# Changing a nanobody against dUTPase

The target is deoxyuridine 5'-triphosphate nucleotidohydrolase (dUTPase), which hydrolyzes dUTP to dUMP.

Target sequence: MSSALSAGYDLSSAVETKVPARGKALVATDLSIAIPEGTYVHIAPHSEITLKHSIDVGAGVIDADYRGPIGVILFNHSNADFEVKVGDRIAQLIIERIVALEVEEVADLDSTARGEGGFGSTGV

Starting nanobody: QVQLQESGGGLVQAGGSLRLSCAASGSNFSDYALGWYRQAPGKEREFVATIFSTGLEVYADSVKGRFTISRDNAKNTVYLQMNSLKPEDTAVYYCAVLSRSYGPSSDDVDYWGQGTQVTVSS

Predicted structure:
Amino acid sequence: MSSALSAGYDLSSAVETKVPARGKALVATDLSIAIPEGTYVHIAPHSEITLKHSIDVGAGVIDADYRGPIGVILFNHSNADFEVKVGDRIAQLIIERIVALEVEEVADLDSTARGEGGFGSTGV
Amino acid sequence: QVQLQESGGGLVQAGGSLRLSCAASGSNFSDYALGWYRQAPGKEREFVATIFSTGLEVYADSVKGRFTISRDNAKNTVYLQMNSLKPEDTAVYYCAVLSRSYGPSSDDVDYWGQGTQVTVSS
């Protein structure tokens, strides 16, 4: 079975806090997880806050054997402080069984010498 | 439409255990995220645990290590094993279905059960 993404789960803030203009904050969720074998989890932006408020989420892949609390790093790309209220949806937890990878075939080789301007396979 | 029936609540002494069950009717049980929420007197309903169709479990930190959510897709049933119970766990416990992935907010629940009372005496 192959699927790029199977589910998303909204993560909500457990705290009232703010993300400073042009700054960042770690926002607690008061949630813990247990990840089953054969799956991977990562934290992704919640689309509404990204579009409306210039907020980005610190990316993170969570290992399959992780058991512990979840916090979300929010980055504020705007010039105004962003207020986070308890219960605000700040990110989503993405559960995947299979990650579809786009494989870029870089061919040829001895060409890395062309400078890697056109070629980064050995750095990949 | 999904109907949910909880069972297994009751009175238990602090430190004891209970197992709640929730039988679901309707199609597509194996596709749903299922959860437990609780409401103590005078308080808002709060998240306890969710189990996804993938098997991922999410817990409130207040119950981590003491409660275990599980599901049996053949029986259309979700369970909450509650160990090391404390008086603070006293509440009406509600089974819940999220028809798609949602967060812990009670506003994200598509269907609620009727609730089962758990009382933990000291």

The site on the target includes strand residues Y9, D10, L31 to A34, V41 and I95, and loop residues such as G8, D30, I35, P36 and R89. Below, residues belong to the nanobody unless marked as the target's. Numbering is sequential along each chain and follows no antibody scheme. All structures and shifts in binding are computational predictions, not experimental observations.

## 1. P104→M

What does P104→M in CDR3 do to the starting design?

Result: It is predicted to diminish binding. P104 rests against target Y9, whereas the mutant has no reliable pose. Flexible methionine may give up a loop shape that proline holds. The change is dropped.

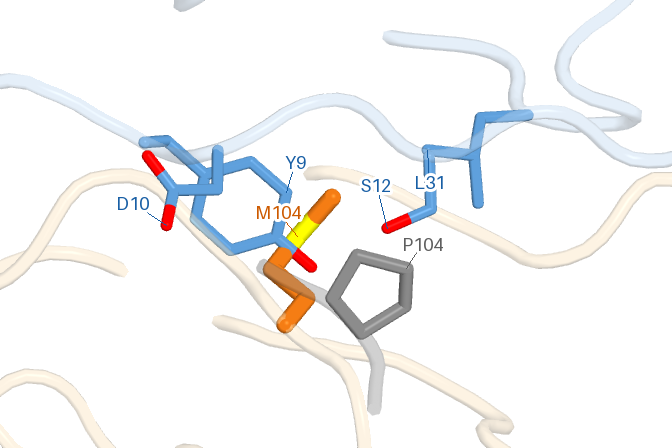
P104→M overlaid on the earlier pose, with the old side chain gray, the new one orange, and target Y9, D10, S12 and L31 blue. In every panel, a dashed line is a polar contact in that particular model; the text counts only contacts that most of the models share.

## 2. L56→P, E57→F and S101→A

How do L56→P and E57→F in CDR2 fare with S101→A in CDR3?

Result: Together they are predicted to destabilize the complex and are discarded. L56 nestles among target I35, P36, V41 and I95, E57 pairs its backbone with target A34, and S101 touches target A7 and G8. The mutant's placement is uncertain. Proline might disturb both packing and pairing, but no single change can be blamed.

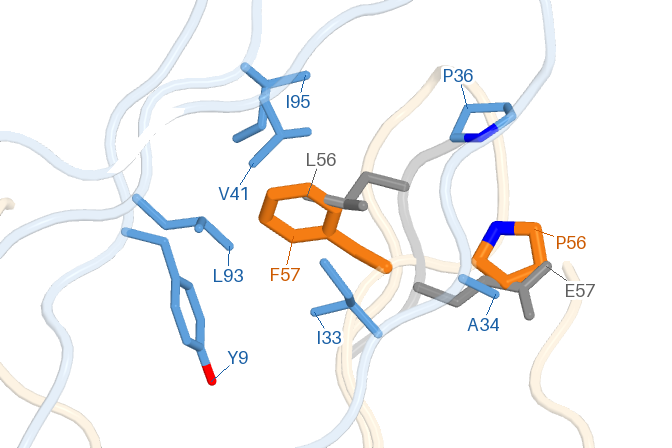
L56→P and E57→F overlaid on the earlier pose, near target A34, P36, V41 and I95.

## 3. F52→W

What happens when F52→W enlarges an aromatic side chain in CDR2?

Result: Binding is predicted to diminish, so F52 stays. It lies against target Y9 and I95. Tryptophan may be too bulky there, though no dependable pose confirms this.

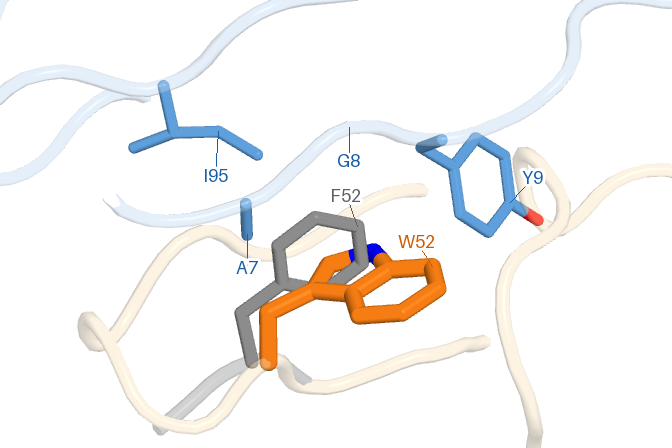
F52→W overlaid on the earlier pose, near target A7, G8, Y9 and I95.

## 4. T54→Y, Y102→W and P104→L

What follows from T54→Y in CDR2, plus Y102→W and P104→L in CDR3?

Result: The set is predicted to destabilize the complex and is dropped. Originally T54 meets target I95 and R97, Y102 grazes target G8 to D10, and P104 contacts target Y9. All three replacements are larger, so crowding is plausible, but their contacts are uncertain.

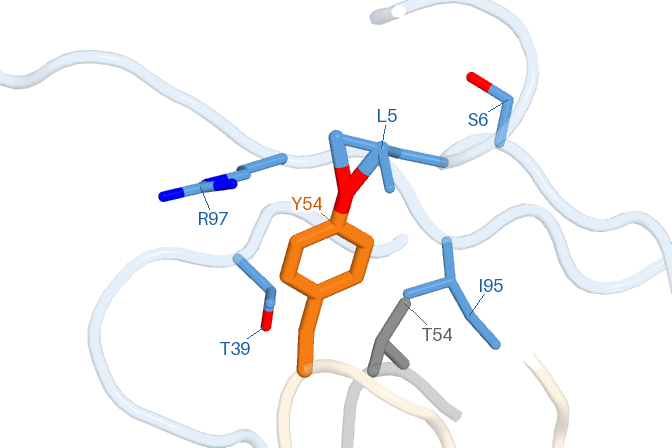
T54→Y with target L5, S6, T39, I95 and R97.

## 5. T54→F, S101→F and P104→I

How does a more hydrophobic mutant, with T54→F, S101→F and P104→I, compare?

Result: It is predicted to diminish binding, and the starting design stands. The original residues touch target I95 and R97, A7 and G8, and Y9, respectively. The mutant cannot be placed reliably, suggesting that extra nonpolar surface is no substitute for fit.

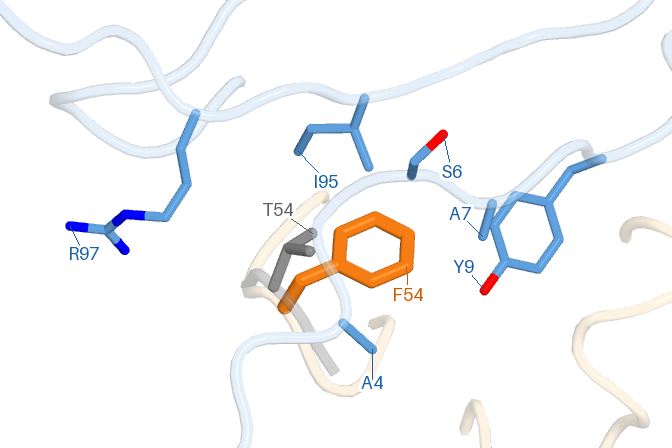
T54→F with target A7, Y9, I95 and R97.

## 6. T54→N, L56→A and Y59→D

What do T54→N, L56→A and Y59→D do together in CDR2?

Result: They are predicted to destabilize the complex, and none is kept. T54 and L56 share contact with target I95, while Y59 forms a backbone hydrogen bond with target S32. Alanine would cover less of the hydrophobic patch than leucine, but the pose is unresolved and the effects cannot be separated.

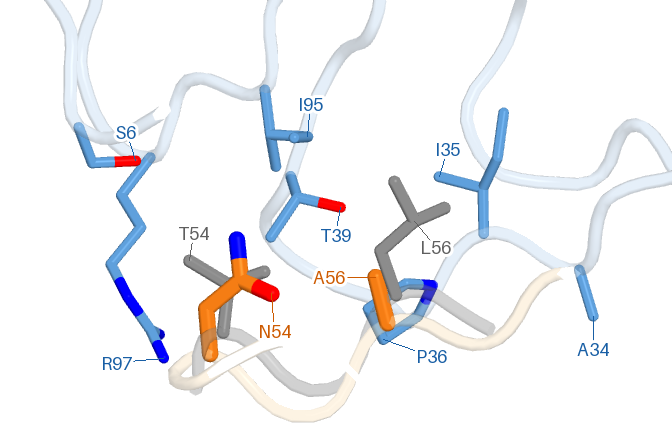
L56→A and T54→N overlaid on the earlier pose, near target I35, P36, I95 and R97.

## 7. T54→D

What if T54→D alone adds a negative charge to CDR2?

Result: This is predicted to diminish binding, so threonine remains. T54 sits against target I95 and R97. Aspartate could in principle pair with the arginine, but no trustworthy pose emerges. Stripping water from a charge beside target I95 may be too costly.

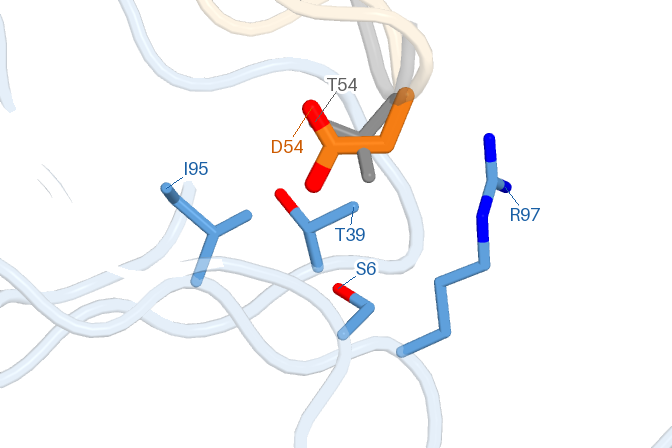
T54→D overlaid on the earlier pose, near target S6, T39, I95 and R97.

## 8. Y102→P

How does the complex respond to Y102→P in CDR3?

Result: The change is predicted to stabilize the complex, making this mutant the best design so far. Tyrosine only brushes target G8, Y9 and D10. Proline settles against target Y9 and forms a backbone hydrogen bond with target D10. Its ring probably restrains the loop so that its carbonyl can accept that bond.

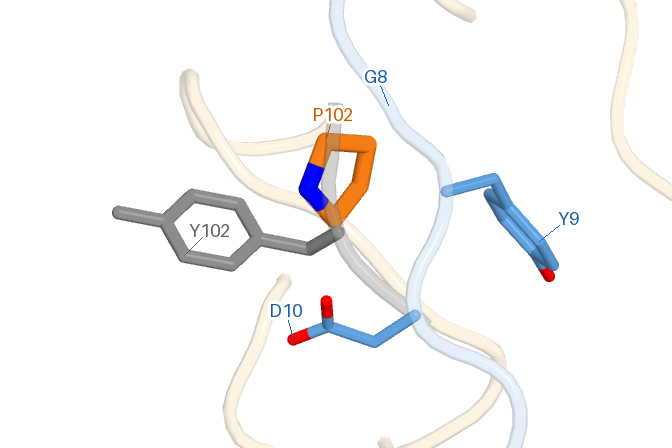
Y102→P with target G8, Y9 and D10.

## 9. G103→Y

With P102 in place, what does the neighboring change G103→Y do?

Result: Binding is predicted to diminish sharply, and glycine stays. G103 lightly touches target Y9 and D10, while the mutant has no credible pose. The loop may need glycine's small size or unusual backbone angles.

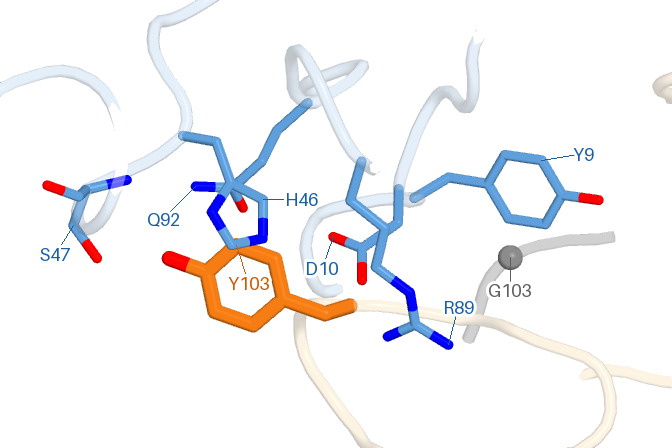
G103→Y overlaid on the earlier pose, near target Y9, D10, H46 and R89.

## 10. T50→F

What is the effect of T50→F in CDR2?

Result: It is predicted to destabilize the complex greatly and is discarded. In the best design so far, T50 already contacts target Y9. A phenyl ring might crowd that tyrosine, although its position is uncertain.

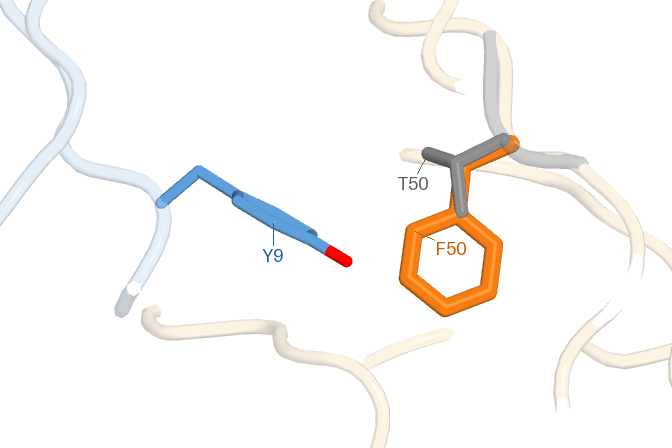
T50→F with target Y9.

## 11. R100→K

What happens when R100→K swaps one positive side chain for another in CDR3?

Result: The swap is predicted to diminish binding, so arginine stays. R100 has no persistent target contact. Lysine skims target A7 and G8, while T50 loses its contact with target Y9, which suggests an indirect shift in the interface.

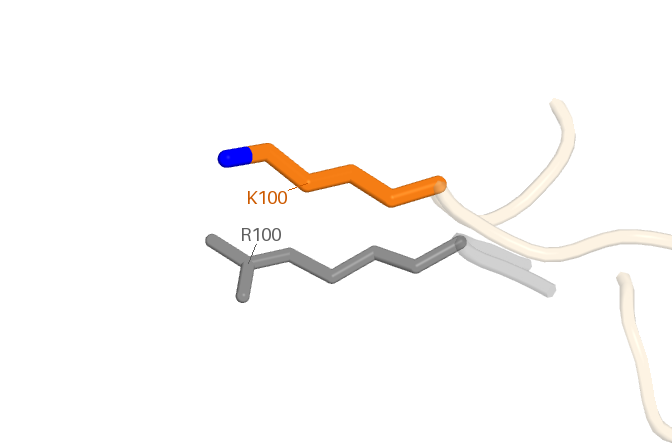
R100→K, with no target residue near enough to draw.

## 12. V58→I, L98→Q and S101→R

How does V58→I in CDR2 fare alongside L98→Q and S101→R in CDR3?

Result: The combination is predicted to boost binding, and all three changes join P102 in the best design so far. S101 only grazes target G8 and D10, whereas arginine forms a salt bridge with target D10. I58 retains valine's contacts with target Y9 and L31, though here not with target I33. Position 98 has no lasting contact before or after. The salt bridge is a plausible contributor, but no mutant isolates it.

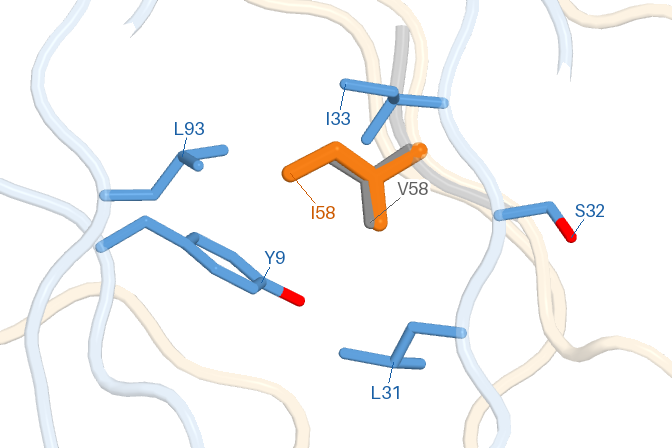
V58→I with target Y9, L31, S32, I33 and L93.

## 13. I58→Y, P104→K and Y111→K

What comes of I58→Y in CDR2 with P104→K and Y111→K in CDR3?

Result: They are predicted to destabilize the complex severely and are dropped. I58 contacts target Y9 and L31, P104 also meets target Y9, and Y111 has no regular partner. Added bulk and charge could disrupt this packing, but the mutant's pose is too uncertain to tell.

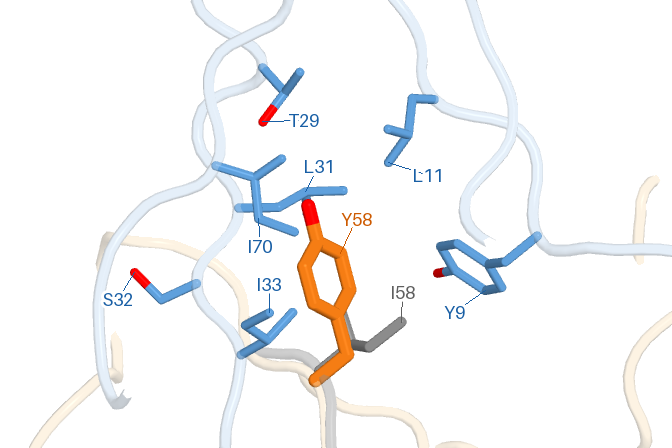
I58→Y overlaid on the earlier pose, near target Y9, L31, S32 and I33.

## 14. Y59→P

What does Y59→P do in CDR2?

Result: It is predicted to diminish binding greatly, so tyrosine stays. The Y59 backbone hydrogen-bonds with that of target S32. Proline lacks an amide hydrogen and fits strands poorly, so it may break this pairing, though the mutant cannot be placed with confidence.

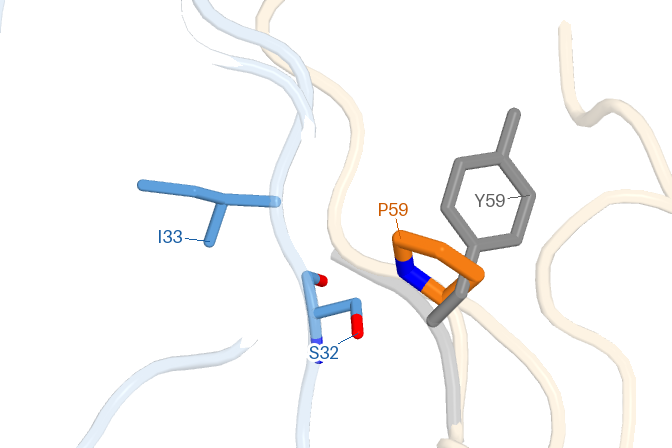
Y59→P overlaid on the earlier pose, near target S32 and I33.

## 15. F52→L

What if F52→L replaces a CDR2 ring with a branched side chain?

Result: This is predicted to stabilize the complex and is kept. Both residues lie against target Y9, so the contacts alone do not explain the gain. Given the earlier result with tryptophan, a smaller hydrophobic side chain may fit more comfortably.

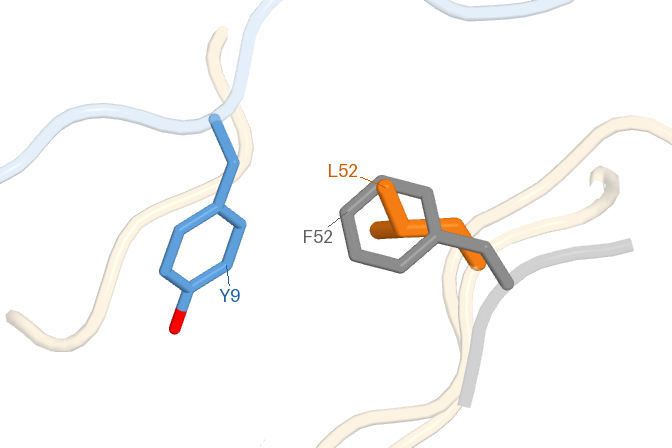
F52→L with target Y9.

## What does this target want from a binder?

The best design overall carries F52→L, V58→I, L98→Q, S101→R and Y102→P. Together these are predicted to boost binding greatly over the start, with moderate confidence in the modelled interface.

Final nanobody: QVQLQESGGGLVQAGGSLRLSCAASGSNFSDYALGWYRQAPGKEREFVATILSTGLEIYADSVKGRFTISRDNAKNTVYLQMNSLKPEDTAVYYCAVQSRRPGPSSDDVDYWGQGTQVTVSS

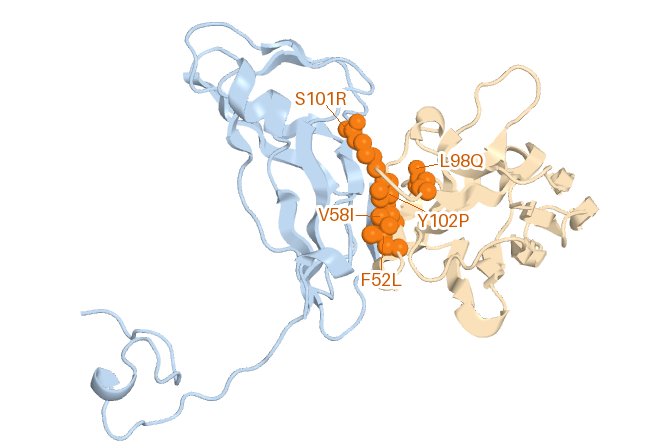
The final complex, with the target pale blue, the nanobody pale orange, and side chains that differ from the start as orange spheres.

The predictions favor compact side chains around target Y9: T50, L52, I58, P102 and P104. Leucine at 56 covers the hydrophobic patch of target I33, I35, P36, V41 and I95, with small, neutral T54 at its edge, while framework F47 meets target L31.

Backbone hydrogen bonds link E57, Y59, D61 and P102 to target A34, S32, D30 and D10, respectively. The favored design also pairs positive R101 with target D10 and negative D108 with target R89, although each lies near a like charge too.

The predictions disfavor large aromatics at 50, 52 and 103, aspartate at 54, lysine at 100 and the tested replacements of P104. Proline depends on its setting: it is favored in the loop at 102 and disfavored at 59, where the backbone pairs with a target strand.